# Side-chain changes in a minibinder against an archaeal dephospho-CoA kinase

The starting design is an 80-residue minibinder that lays two helices and a strand against its target, an archaeal GTP-dependent dephospho-CoA kinase. All structures and binding effects described here come from computation, not experiment.

Target: MLILPESLREEVRKPFGALVTREGFQKALQGAARPLITVGDQCAFDIISAGSPPEMLIFDFKIKRVEIHVDMKKALAPHAKNAFVVLSGAGQISDSLVEAVEKMLGEGKGAVFVVGEDDLSSLLVMAKSGRGTLIYGQPDQGAVFVPLGGGEIRKKAQGFLDRMEKA

Starting design: MKSLGERFLEAFKKAMEEIKQKNKEKLEAYEKMLDFLEFMDDEPITLRSLGLTFEIESPEENEELRKKILEELKKAKEEQ

Predicted structure:
């Protein structure tokens, strides 16, 4: 299990790619290379509602640690029929989360439902995926679009993972 | 032979022990699992965790599992 040191929290929260607002969202989505991988409930819901469901999603039924509305749960649930269910806490990456993300990426499709807090899965996706686009929410600011497979993105994300404490 | 609900709860409790830091997190874990299962009750579900697979093939199995999880949630609330 990996634990994020307090000293890294601010660095990890900085966007890893282009921060896109609602006005730019449709254009950014049209330009994003597939597979689409979403982390977070709001961006998954927005992309599904736009008619471009992601091949892979990681979600936990929360936005900013608040339970999402029933309508959003109803929209997300059909995409989780064959989900990995993992437990991971705030500021943590459990071993089961690593295994689930690796398997989903290897299969190229599916879902991971996180019981607990899902605030670090984007690092795993950036470090471990060789292609596609990661889309994750930046609360109150928009969605971040990260082209995957670039050496700099993988090194940066792996660098944060290497600086996490092992428990 | 253990039922689906018993096998799932054993695996789920073991996973919670690995991340157990506060009783609040345990309560939230049970609540999230209930929510997830409630929105999936119309269809078969395959849950995969730590190399284990749990197939919930009917609404009756889903309801049985939710009842067992609700019992565990009530127990955890009483321990606070």
């Amino acid at each position: 299990m990996l634990i994020l040191p307090e000293s890294l929290r601010e660095e990890v929260r900085k966007p890893f790619g282009a921060l896109v607002t609602r006005e730019g969202f449709q254009k950014a989505l049209q330009g994003a290379a597939r597979p689409l991988i979403t982390v977070g409930d709001q961006c998954a819901f927005d992309i599904i509602s736009a008619g471009s469901p992601p091949e892979m999603l990681i979600f936990d039924f929360k936005i900013k640690r608040v339970e999402i509305h029933v309508d959003m749960k109803k929209a997300l649930a059909p995409h989780a029929k064959n989900a990995f269910v993992v437990l991971s806490g705030a500021g943590q990456i459990s071993d089961s989360l690593v295994e689930a993300v690796e398997k989903m990426l290897g299969e190229g499709k599916g879902a991971v439902f996180v019981v607990g807090e899902d605030d670090l899965s984007s690092l795993l996706v950036m470090a471990k995926s060789g292609r596609g686009t990661l889309i994750y929410g930046q609360p109150d600011q928009g969605a971040v679009f990260v082209p995957l497979g670039g050496g700099e993105i993988r090194k940066k994300a792996q660098g944060f993972l290497d600086r996490m404490e092992k428990a | 032979m253990k039922s689906l609900g018993e096998r799932f709860l054993e695996a789920f409790k073991k996973a919670m022990e690995e991340i157990k830091q506060k009783n609040k997190e345990k309560l939230e874990a049970y609540e999230k699992m209930l929510d997830f299962l409630e929105f999936m009750d119309d269809e078969p579900i395959t849950l995969r965790s730590l190399g284990l697979t749990f197939e919930i093939e009917s609404p009756e199995e889903n309801e049985e599992l939710r009842k067992k999880i609700l019992e565990e949630l009530k127990k955890a609330k009483e321990e606070q």

The binder's strand pairs with the target backbone at K81, A83 and V85. Its first helix covers target L87, while its second runs past target D60, F61, K73 and F113. Each step alters the binder and is compared with the baseline, the best design so far.

## 1. S49W

S49W leaves computed binding about level. Serine hydrogen-bonds to the backbone of target V85, whereas tryptophan lies against V85, V86 and L87. Binder F12 and M33 lose contacts in the same patch, which may cancel the gain. The baseline stays.

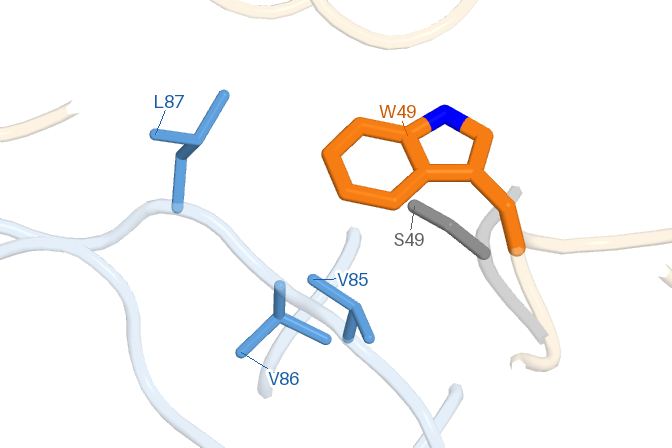
S49W beside target V85, V86 and L87, with the old side chain gray, the new one orange and target residues blue. The close-ups each come from a single predicted structure, whose polar contacts are dashed; a bond that most other predictions lack is treated as absent in the text.

## 2. A15S and K32Q

With A15S and K32Q, computed binding goes up. Serine 15 meets target L87, which alanine only grazed. Lysine 32 formed a salt bridge with target D60 but sat near the positive K62. Glutamine gives up both interactions, keeps the hydrogen bonds to the D60 and G116 backbones, and adds one to the V114 backbone. A neutral side chain may suit these mixed charges, although neither change is tested alone. Both enter the baseline.

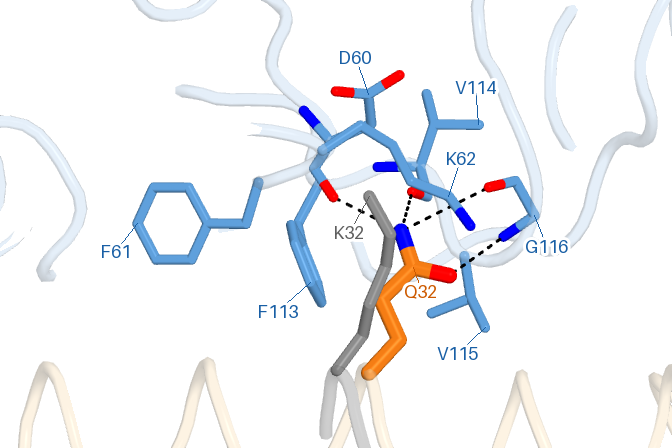
K32Q among target D60, K62, V114, V115 and G116.

## 3. F39V

F39V is predicted to strengthen binding. Both side chains touch target F61 and K73, so the contacts do not explain the gain. The smaller valine may simply fit more easily against the target helix. It is carried forward.

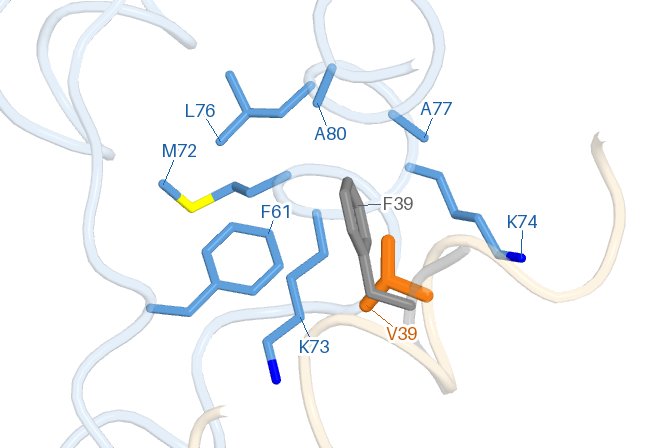
F39V near target F61, K73 and A77.

## 4. M16W and I19M

Computed binding goes down with M16W and I19M. Both positions still touch target L87, and methionine 19 also reaches S88. Farther away, binder Q21 gains a hydrogen bond to target Q92, and R48 loses one to target N82. The bulky tryptophan may crowd the first helix, but this step cannot separate the changes. Neither is kept.

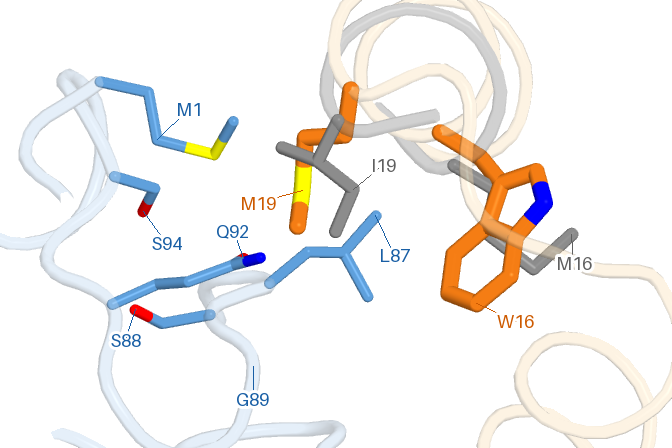
M16W and I19M around target M1, L87 and S88.

## 5. Q32F and V39F

Q32F with V39F is predicted to weaken binding greatly, and the variant cannot be placed reliably on the target. Phenylalanine 39 was present in step 2 without this problem, which points to position 32. A rigid ring there cannot make glutamine's hydrogen bonds and is probably too bulky. The baseline is unchanged.

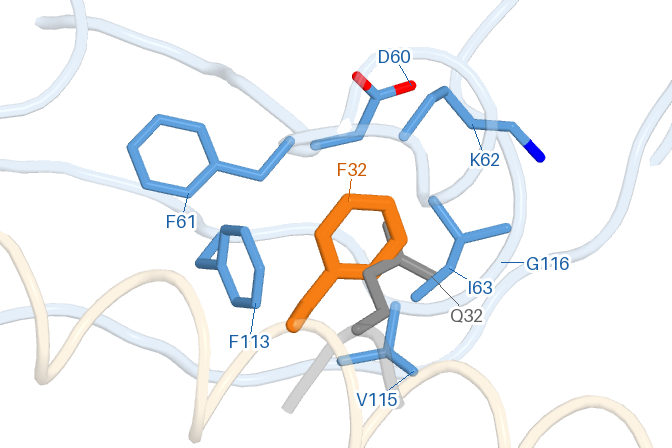
Q32F, laid onto the earlier design's pose, near target D60, K62, V115 and G116.

## 6. D35T

D35T makes little difference to computed binding. Aspartate forms a salt bridge with target K73, while threonine only brushes F61. The bridge appears dispensable, perhaps because water competes for both charges. D35 is retained.

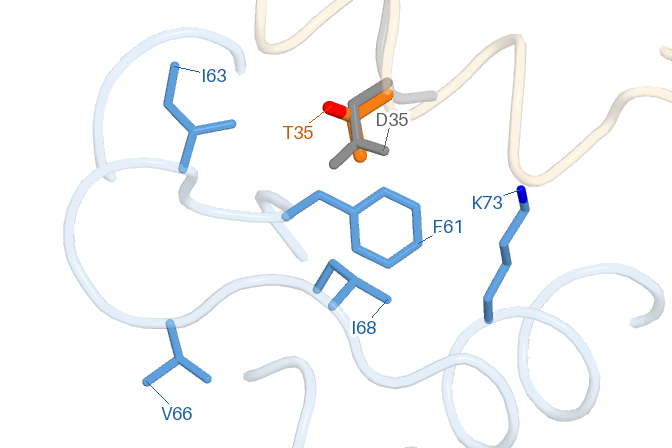
D35T beside target F61 and K73.

## 7. M40H

Computed binding rises with M40H. Methionine rested against target A77, A80 and K81. Histidine keeps the first two contacts and hydrogen-bonds to the A77 backbone, while binder E28 gains a salt bridge with target K62. A polar side chain may suit the end of this target helix, where backbone groups are accessible. H40 joins the baseline.

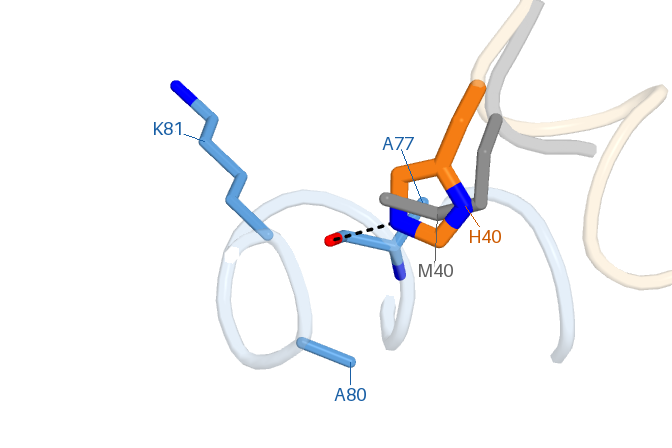
M40H next to target A77, A80 and K81.

## 8. R48H

After R48H, computed binding is much the same. Histidine trades the salt bridge with target E107 for a hydrogen bond to N82. Contact with target F84 and backbone pairing with A83 and V85 persist, and these may matter more than the charge. R48 stays.

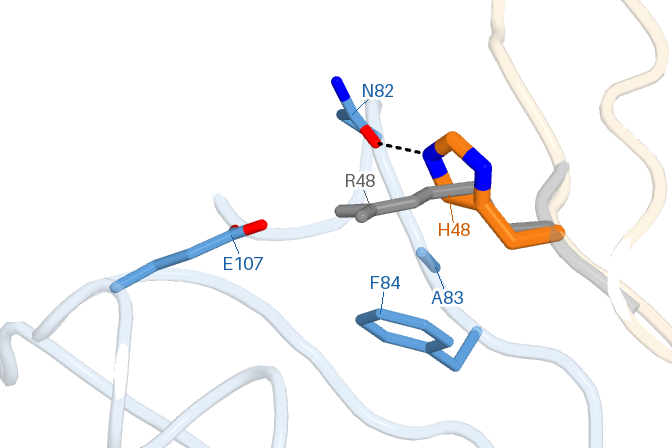
R48H with target N82, F84 and E107.

## 9. I19V and D35V

I19V and D35V together leave computed binding essentially unchanged. The shorter valine 19 holds on to target L87 but no longer reaches M1 or S88. Valine 35 still touches target F61 and K73 without the salt bridge, echoing step 6. Neither is adopted.

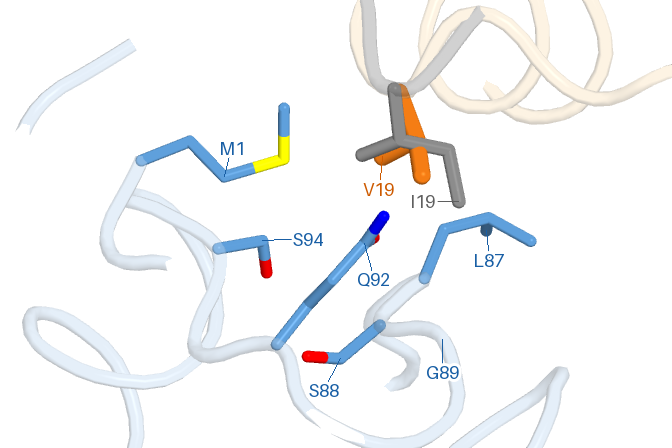
I19V near target M1, L87 and S88.

## 10. I19M and S49M

The pair I19M and S49M is predicted to strengthen binding. Methionine 19 keeps isoleucine's contacts with target M1, L87 and S88 and extends to S94. Methionine 49 replaces a hydrogen bond to the target V85 backbone with nonpolar contact to that residue. Flexible side chains may fill this surface well, though the credit cannot be divided. The result also hints that M16W was the liability in step 4. Both methionines are carried forward.

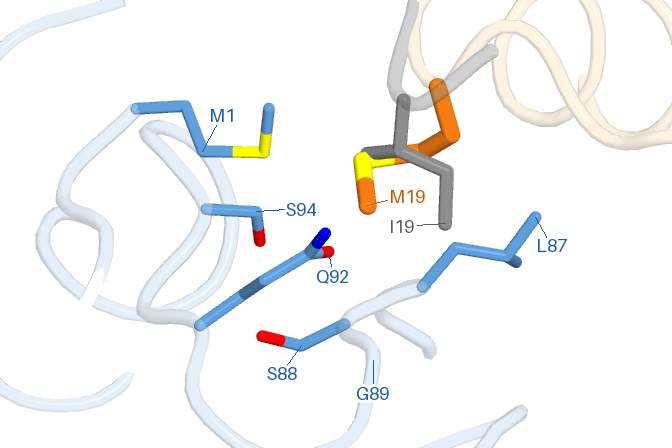
I19M among target M1, L87, S88 and S94.

## 11. Q32M and D35E

Q32M with D35E has no clear effect on computed binding. Methionine 32 loses the backbone hydrogen bonds but lies along target D60, K62, V115 and G116. Glutamate 35 keeps the salt bridge with target K73 and adds a hydrogen bond to H69. Close packing may substitute for hydrogen bonding at position 32, or the changes may offset each other. The baseline stands.

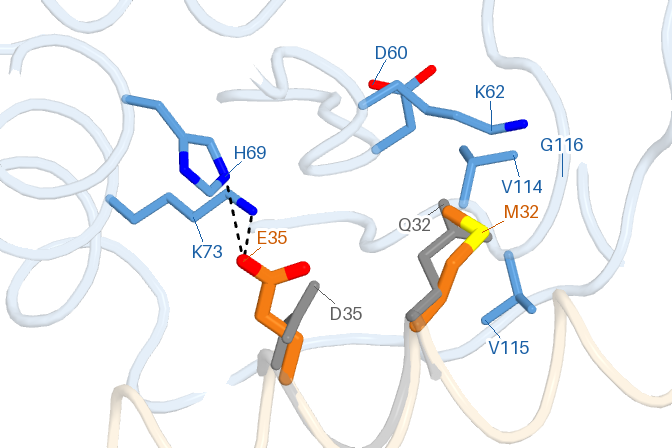
Q32M and D35E with target D60, K62, H69, K73 and V115.

## 12. M33Q

Computed binding holds steady with M33Q. Methionine rests on target V85, whereas glutamine only skims V85, F113 and V115. The original contact probably contributes little. M33 remains.

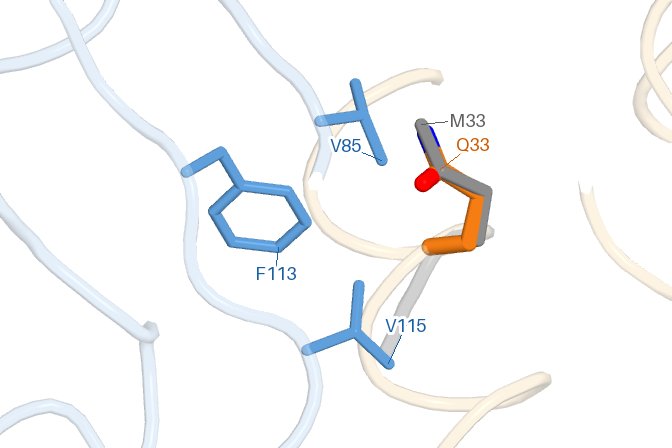
M33Q facing target V85, F113 and V115.

## 13. A29S and Q32N

A29S and Q32N produce no appreciable shift in computed binding. Position 29 stays at the fringe of target V115. The shorter asparagine 32 hydrogen-bonds to target K62 in place of the D60, V114 and G116 backbones, and still touches V115. Glutamine's exact bonding pattern therefore seems replaceable. Neither change is kept.

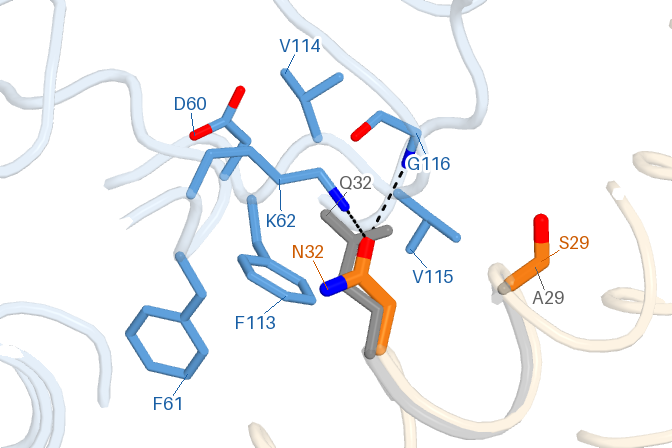
A29S and Q32N near target D60, K62 and V115.

## 14. S15N

With S15N, computed binding stays about where it was. Asparagine touches target L87 just as serine does, suggesting room for either small polar residue. The baseline keeps S15.

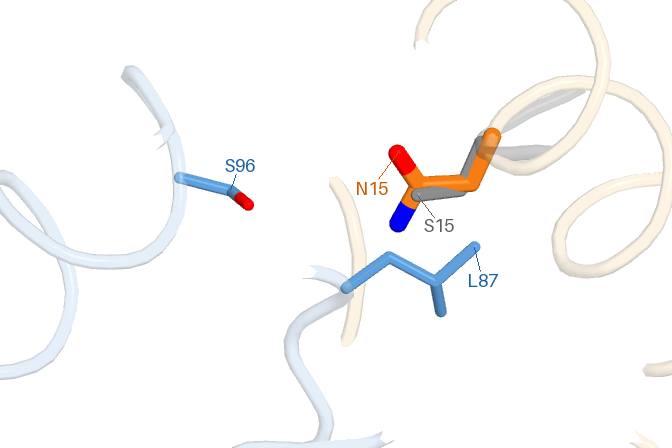
S15N beside target L87 and S96.

## 15. T46R and L50R

T46R and L50R leave computed binding roughly even. Arginine 46 preserves the contact with target N82 and the pairing with K81 and A83, as expected for bonds made by the backbone. Position 50 goes from grazing target S96 to having no consistent partner. Both changes are set aside.

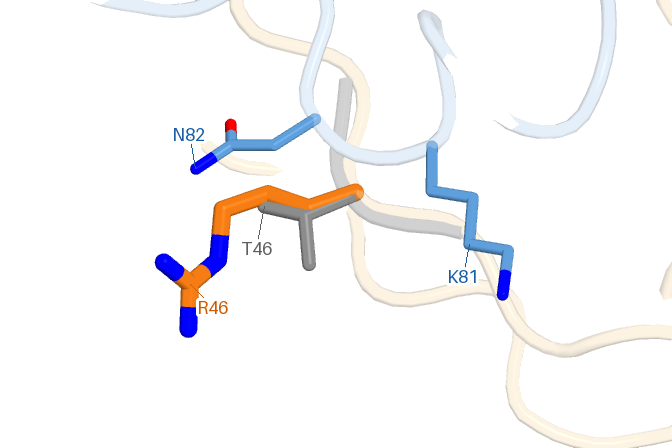
T46R alongside target K81 and N82.

## 16. Q21R and L47Y

Computed binding falls sharply with Q21R and L47Y. Arginine 21 gains a hydrogen bond to target Q92, and tyrosine 47 touches V85 as leucine did. However, binder F36 leaves target F59, F61 and A80 and moves toward V85. The larger tyrosine may displace the second helix, though it is not tested alone. Both are discarded.

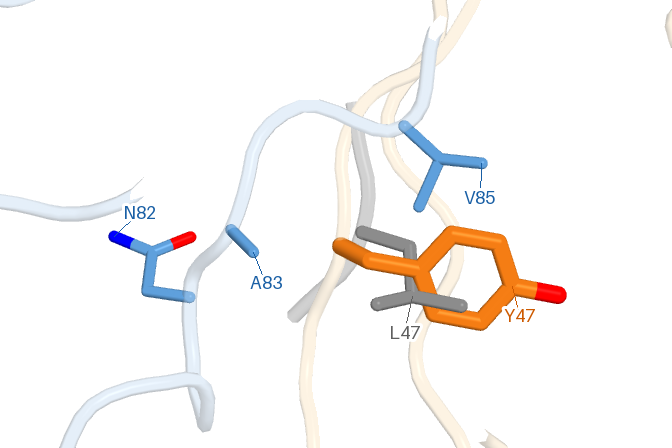
L47Y against target N82, A83 and V85.

## 17. I45L and M49G

I45L with M49G is predicted to weaken binding. Leucine 45 keeps the contact with target K81, but glycine 49 has no side chain to cover V85. Glycine also tends to destabilize strands, making it the likelier cause, though not a proven one. The baseline is retained.

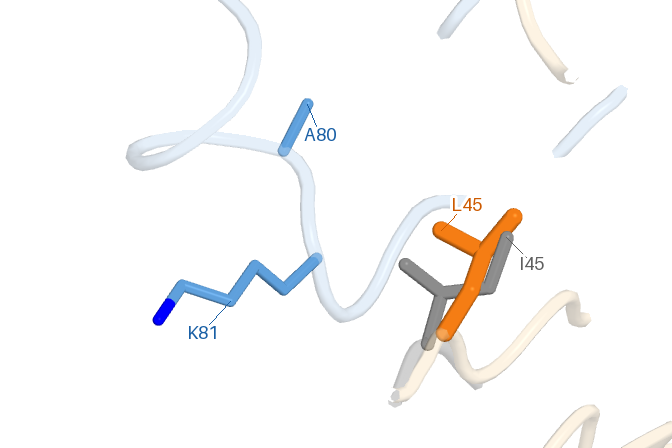
I45L near target A80 and K81.

## 18. H40Q and L50Q

H40Q and L50Q scarcely move computed binding. Glutamine 40 loses the hydrogen bond to target A77, and glutamine 50 finds no lasting partner. The salt bridge with target K81 passes from binder E43 to D41, which may compensate. Histidine's hydrogen bond thus seems not to be essential. Neither change is adopted.

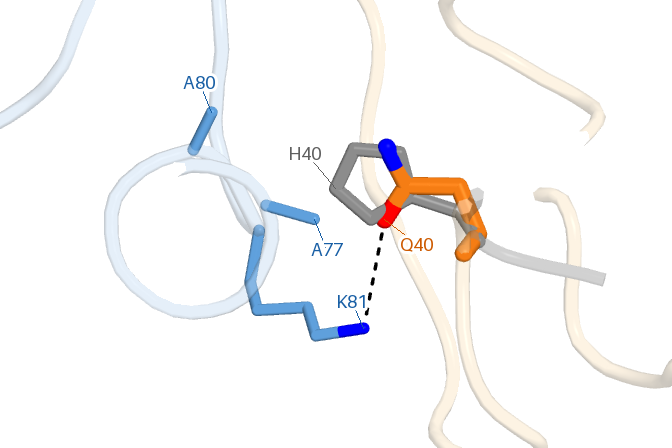
H40Q beside target A77, A80 and K81.

## The final design and what the target favors

The best design is the baseline from step 10, carrying A15S, I19M, K32Q, F39V, M40H and S49M. Its computed binding is far stronger than the starting design's, and its interface is predicted with confidence.

Final design: MKSLGERFLEAFKKSMEEMKQKNKEKLEAYEQMLDFLEVHDDEPITLRMLGLTFEIESPEENEELRKKILEELKKAKEEQ

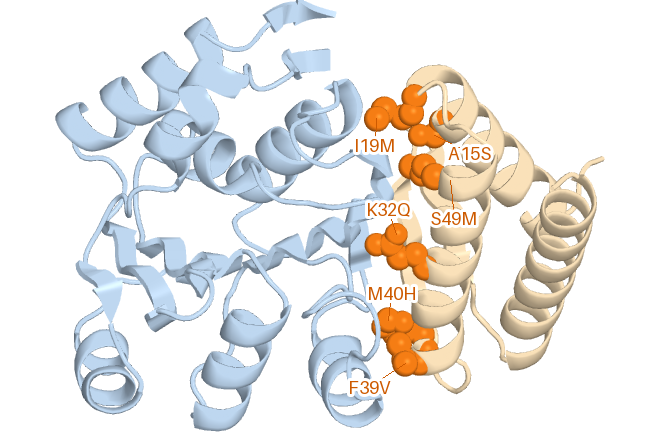
The final complex, with the target pale blue, the binder pale orange and side chains that differ from the start as orange spheres.

The predictions favor a strand paired through binder positions 46 and 48 with target K81, A83 and V85, flanked by mostly nonpolar contacts. Binder F12, M16 and M19 cover target L87, while L47 and M49 cover V85. Binder F36 sits among target F59, F61, A80 and F113, and appears worth preserving although it is never changed directly.

On the second helix, the predictions favor a neutral, nonaromatic residue such as glutamine at 32, a compact valine at 39, and histidine or perhaps another polar residue at 40. The salt bridges from positions 35 and 48 appear optional, and positions 15, 33 and 50 tolerate polar substitutions. The changes to avoid are large aromatic residues at 32, 47 and 16, and glycine at 49, with the caveat that each is tested only alongside another change.